Researcher: The target is a bacterial VRR-NUC domain-containing protein: MKKESKFQNDIIHSIKCRCPNCMILKNDPNYIQGIPDLTIFYKDRWATLEVKRSKEDYLKSVKTNKNQKFYVDKMNEMSFSRYIYPENEKEVLDDLEQSLKRGS

The starting binder is a nanobody, numbered sequentially rather than by an antibody scheme: EVQLVESGGGLVQAGGSLRLSCAASGFTVSKYLMGWYRQAPGKQRVVVASIFPEGFTMYPDSVKGRFTISRDNAKNTVYLQMNSLKPEDTAVYYCAKFDGFPSKDGEHWGQGTQVTVSS

The predicted pose of the binder on its target:
Amino acid sequence: MKKESKFQNDIIHSIKCRCPNCMILKNDPNYIQGIPDLTIFYKDRWATLEVKRSKEDYLKSVKTNKNQKFYVDKMNEMSFSRYIYPENEKEVLDDLEQSLKRGS
Amino acid sequence: EVQLVESGGGLVQAGGSLRLSCAASGFTVSKYLMGWYRQAPGKQRVVVASIFPEGFTMYPDSVKGRFTISRDNAKNTVYLQMNSLKPEDTAVYYCAKFDGFPSKDGEHWGQGTQVTVSS
Repeated sequence: MKKESKFQNDIIHSIKCRCPNCMILKNDPNYIQGIPDLTIFYKDRWATLEVKRSKEDYLKSVKTNKNQKFYVDKMNEMSFSRYIYPENEKEVLDDLEQSLKRGS
Repeated sequence: EVQLVESGGGLVQAGGSLRLSCAASGFTVSKYLMGWYRQAPGKQRVVVASIFPEGFTMYPDSVKGRFTISRDNAKNTVYLQMNSLKPEDTAVYYCAKFDGFPSKDGEHWGQGTQVTVSS
């Protein structure tokens, strides 16, 4: 759906504004099923985000997509990894920025 | 003490191949997100390959299909196989250990290895 694509692009733009010179890679969903949509590199730090169209899609995905939840949870143990959707966007981006800039 | 030592750079003609090596000590490469940056003169460093602890890899479109990151856990070494090299690939290539949150070790990069691709 074009709205998720628009939202994802807005998220990418917002991250680049908060963390100048970061690099953001869009992950290929066909490579390994369940990998988060975006990987962000900033200096020697990294994070991932799984983009959902809404809180409802997030809640459904947590119940029905075991691989996706597994990767988000495991990557959050190693660094920062979250689901992001319009309803939590500001909170998640604030936390992401803090995670990427800590120790700089 | 974390150390990363890159090797394998050199001069190569366009269309050629090189394999870079990154010998790591002080940590286990398979437990971290590892990767390769490159930096051309006057430009910012950019990630050209990464490999996750689970083994999956990611590349920017500019090198996808030409570069392959891999690792040998027994040797604690990360590799970058670069094929179909182009003059725009000319840069210093750095191996990197990417830190998670929270990090106390700071930035971990090697000294870099020069790759020069002539037309």

Where does it sit?

Modeller: Every structure and binding outcome here is computed; none is measured. The binder covers target strand residues M23, L25, T39, F41 and W46, with CDR2 reaching helix residues K74, M75 and M78. CDR3 pairs with the backbone of target D44.

Researcher: In CDR2, E54 touches target K74, and F56 touches target Y31, I32, I35 and M75. CDR3's S103 has no stable contact. Would E54N, F56N and S103G together weaken binding?

Modeller: Yes, predicted binding is far weaker, with no reliable pose. Losing the aromatic packing may matter, but the mutations aren't separated.

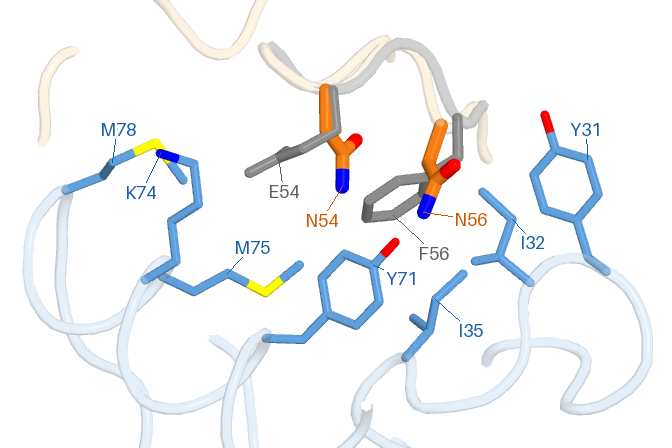
F56N and E54N overlaid on the earlier pose near target I35, K74 and M75, with old side chains gray, new ones orange and target residues blue. Each close-up shows one of several predicted models, with close polar atoms joined by dashes; the text goes by what most predictions agree on, which may be fewer bonds.

Researcher: Binder D99 makes that backbone pairing, close to target D44's like charge. Could D99E boost binding?

Modeller: Yes, predicted binding improves, so it stays. E99 keeps the pairing, though binder E107 loses a hydrogen bond to D44. The longer side chain probably eases repulsion between the acids.

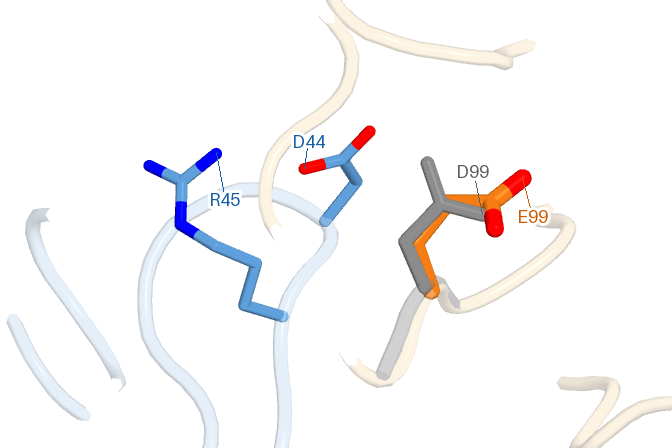
D99E beside target D44 and R45.

Researcher: CDR2's M58 rests against target N27 and T39. Does M58Q bind more tightly than the best design so far?

Modeller: No, predicted binding is much weaker. Without a dependable pose, contacts can't explain why.

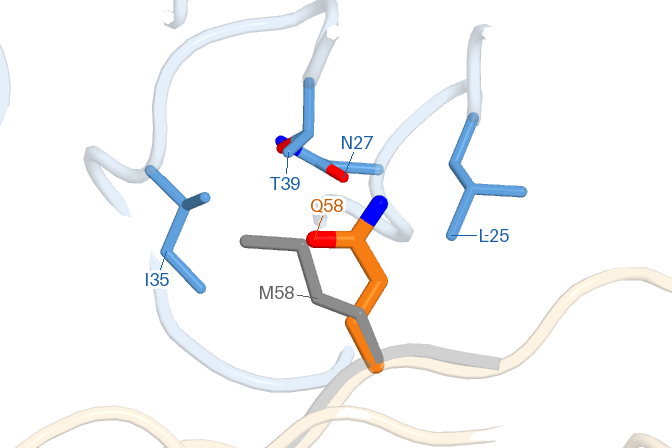
M58Q overlaid on the earlier pose near target N27 and T39.

Researcher: Binder L33 contacts target F41 and W46, binder E54 forms a salt bridge with target K74, and binder F98 touches target F41 and D44. Should combining L33R, E54Q and F98Y be avoided?

Modeller: Yes, predicted binding drops sharply, and no clear pose emerges. Burying arginine against aromatic rings is one plausible cause; removing the salt bridge is another.

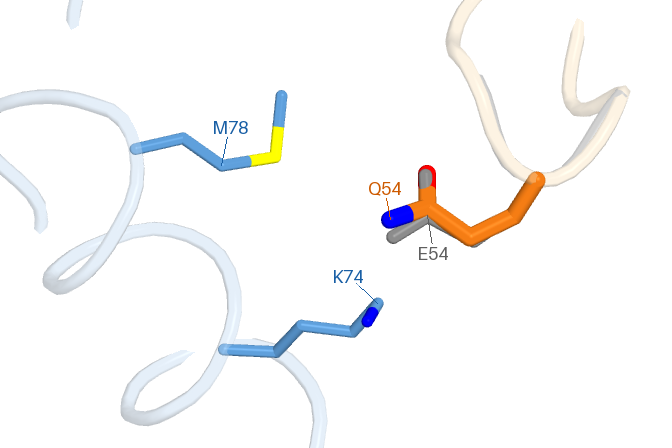
E54Q overlaid on the earlier pose near target K74 and M78.

Researcher: In CDR3, F101 grazes target R45, M78 and R102, K104 has no lasting contact, and E107 touches target D44. Do F101A, K104R and E107S make a better binder?

Modeller: Yes, it is predicted to be better, and all three carry forward. A101's backbone hydrogen-bonds to target S79 and F80, and the residue nestles against target R45, S99 and L100. S107 hydrogen-bonds to target D44, while R104 stays free. Smaller side chains may let the loop settle closer, outweighing the loss of binder E54's salt bridge.

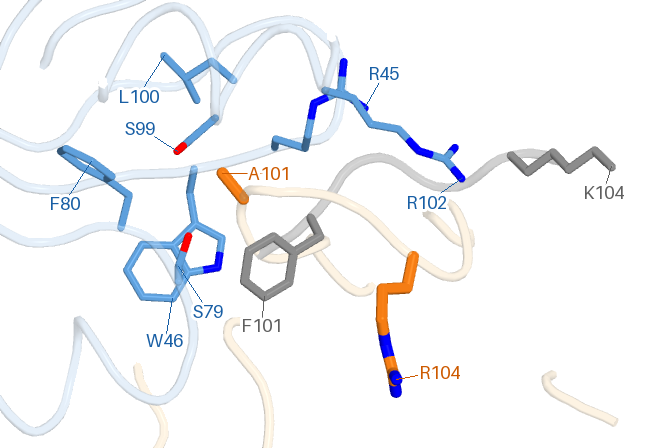
F101A and K104R near target R45, S79, F80 and S99.

Researcher: Given that hydrogen bond from binder S107 to target D44, would S107Y bind less well?

Modeller: Yes, far less well in the prediction, with no trustworthy pose. Tyrosine may be too large to put its hydroxyl where serine does.

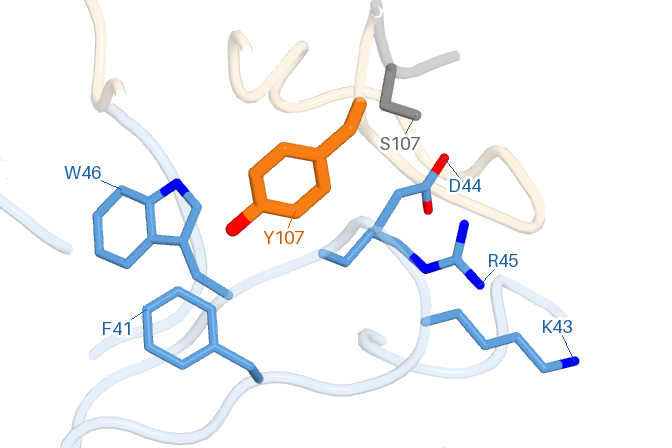
S107Y overlaid on the earlier pose near target K43, D44 and R45.

Researcher: Binder A101 has those backbone bonds and touches target R45, S99 and L100. Could A101S boost binding?

Modeller: No, predicted binding stays level, and alanine remains. Serine hydrogen-bonds to target R45 and S99 but lacks the F80 pairing, possibly an even trade.

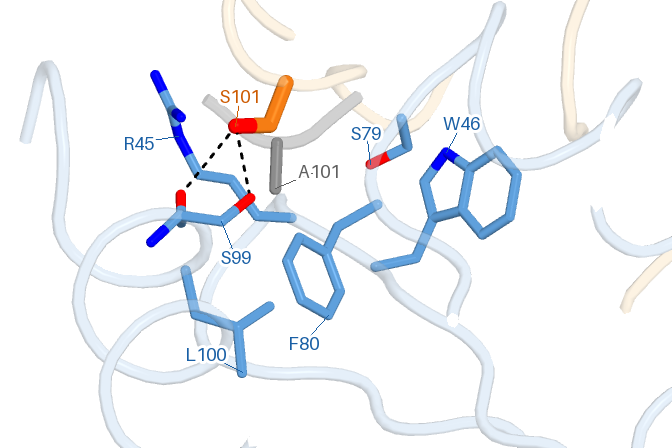
A101S among target R45, S79, F80 and S99.

Researcher: Binder G100 brushes target R45, W46, M78 and S79, and binder S103 now touches that R45. Does G100N with S103D bind more tightly?

Modeller: No, modelled binding is weaker. N100 meets target M78, D103 loses contact, and binder A101's backbone bonds shift from target S79 and F80 to M78. That rearrangement may be the cost.

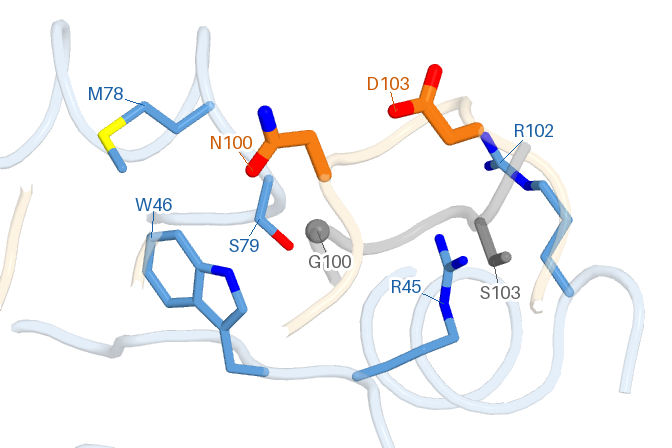
G100N and S103D near target R45, M78 and S79.

Researcher: Binder R104 has no consistent partner. Should R104F be avoided?

Modeller: Yes, predicted binding falls steeply. Phenylalanine finds no partner either, so the contacts don't explain this trial.

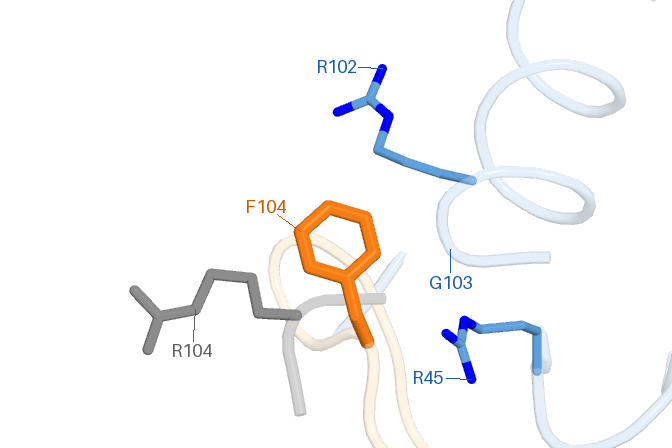
R104F near target R45, R102 and G103.

Researcher: Binder S103 lies against target R45. Does S103D alone make a better binder?

Modeller: No, it is predicted to be poorer. Despite nearby target arginines, aspartate makes no stable contact. Binder A101 loses target F80, S99 and L100, although binder E54 regains its salt bridge. The loop seems to be displaced, which could also account for the result with G100N.

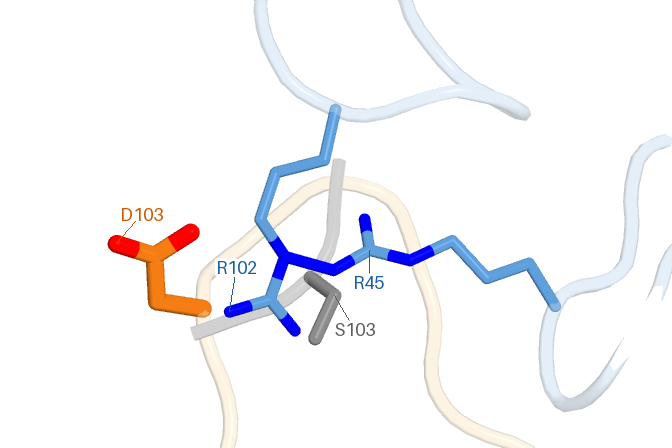
S103D near target R45 and R102.

Researcher: Binder M58 now touches target L25 and N27. Would M58Q bind less well than the best design so far?

Modeller: No, here it is predicted to bind better, and it is kept. Q58 hydrogen-bonds to target T39, while target D44 gains a salt bridge with binder R45 and packing with binder W109. An amide suits threonine's hydroxyl. Only F101A, K104R and E107S distinguish this from the earlier M58Q trial, so the benefit apparently depends on CDR3.

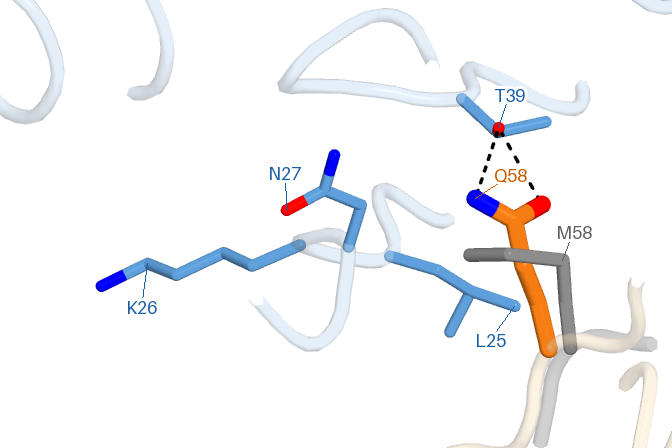
M58Q beside target L25, N27 and T39.

Researcher: Binder G100 still only skims target R45, W46, M78 and S79, and binder D105 has no regular contact. Could G100S with D105G boost binding?

Modeller: Yes, predicted binding improves, and both stay. S100 packs against target S79, and binder E99 against target D44. Serine may fill a small gap, or glycine may relax the loop; this trial can't separate them.

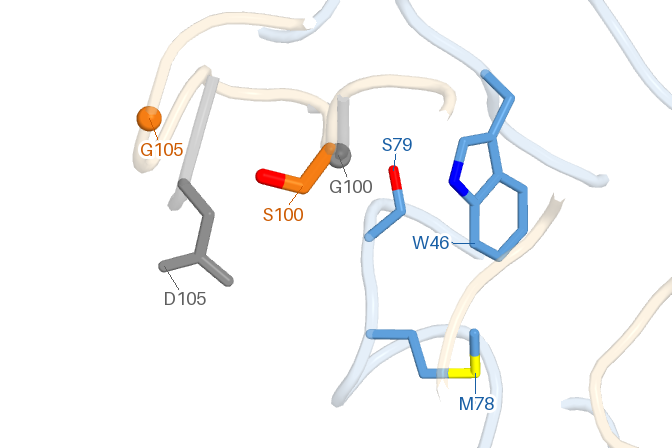
G100S and D105G with target W46, M78 and S79.

Researcher: Binder E99 pairs with the backbone of target D44 and W46 and forms a salt bridge with target R45. Binder P102 touches target R102. Does E99L with P102A bind more tightly?

Modeller: No, computed binding is weaker. Leucine keeps the backbone bonds but cannot form the salt bridge, and A102 hardly reaches R102. Binder A101 loses its bond to target F80, and binder R104 loses bonds it has by now formed to target E77 and M78. Both charge and proline's rigidity may matter.

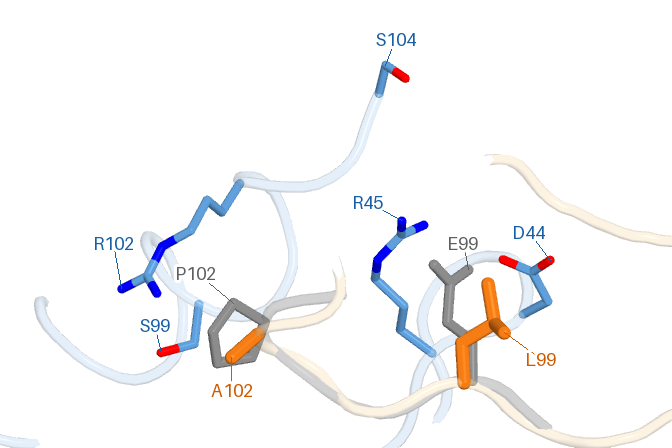
E99L and P102A near target D44, R45 and R102.

Researcher: Binder F56 touches target N27 and I35, while binder A101 engages target S79, F80, S99 and L100. Should F56Q with A101F be avoided?

Modeller: Yes, predicted binding drops greatly. Q56 keeps I35 and hydrogen-bonds to target Y71. F101 pairs with target M78 instead of F80, and binder E99 loses target D44. The ring may push CDR3 out of place, though F56Q could contribute.

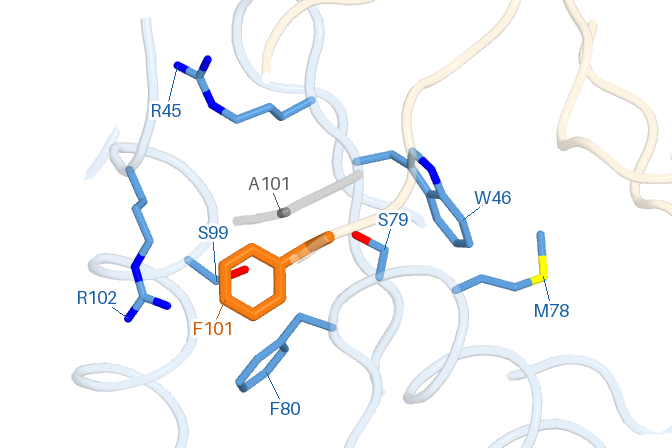
A101F near target M78, S79, F80 and R102.

Researcher: Binder Q58 hydrogen-bonds to target T39, and binder S100 touches target S79. Do Q58F and S100G make a better binder?

Modeller: No, a far poorer one by prediction. F58 contacts target N27 and I35 instead of T39, and G100 makes only glancing contact. Giving up both the hydrogen bond and serine's packing probably hurts.

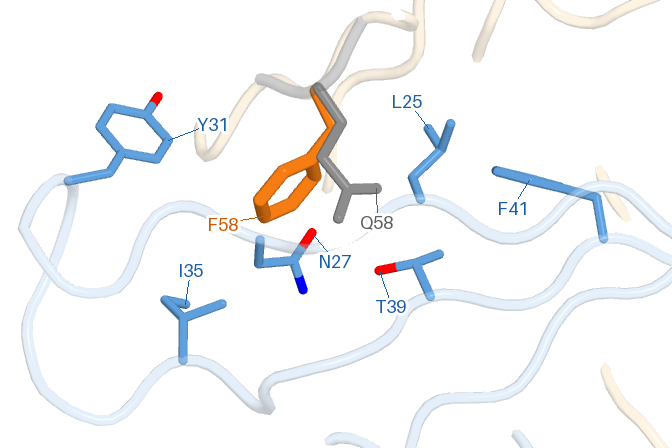
Q58F near target N27, I35 and T39.

Researcher: Binder A101 bonds to target S79 and F80 and touches target S99 and L100. Would A101Y alone bind less well?

Modeller: Yes, predicted binding is far weaker. Like phenylalanine, tyrosine pairs with target M78 and leans on target S79 and R102, losing F80. This single mutation supports the idea that a ring here obstructs the close backbone fit.

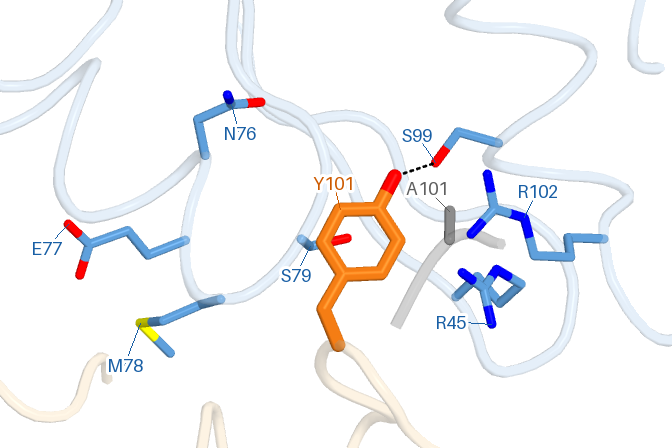
A101Y near target M78, S79 and R102, with the old binder overlaid on the new pose.

Researcher: Which design is best overall?

Modeller: The one carrying M58Q, D99E, G100S, F101A, K104R, D105G and E107S. It is predicted to bind far better than the start, with a confidently modelled interface: EVQLVESGGGLVQAGGSLRLSCAASGFTVSKYLMGWYRQAPGKQRVVVASIFPEGFTQYPDSVKGRFTISRDNAKNTVYLQMNSLKPEDTAVYYCAKFESAPSRGGSHWGQGTQVTVSS

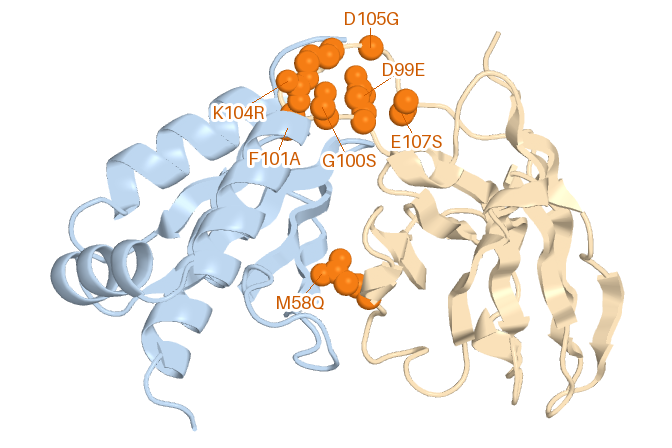
The final complex, with the target pale blue, the binder pale orange and mutated side chains as orange spheres.

Researcher: What does this target want from a binder?

Modeller: The predictions favor hydrophobic cover for target F41, W46 and M75, supplied by binder L33, V47, F52 and F98. Alongside it, binder F56 meets target I35 and binder E54 pairs with target K74. With the revised CDR3, glutamine at binder position 58 suits target T39.

They also favor a close-fitting CDR3 whose backbone bonds to target D44, W46, S79 and F80. In the binder, that means glutamate at 99, alanine or serine at 101, serine at 103 and 107, and arginine at 104, with S100 and G105 supported as a pair. They argue against aromatic residues at 101, 104 and 107, and against aspartate at 103. Polar replacements for L33 or F56 also look risky, though that evidence comes only from combined mutations.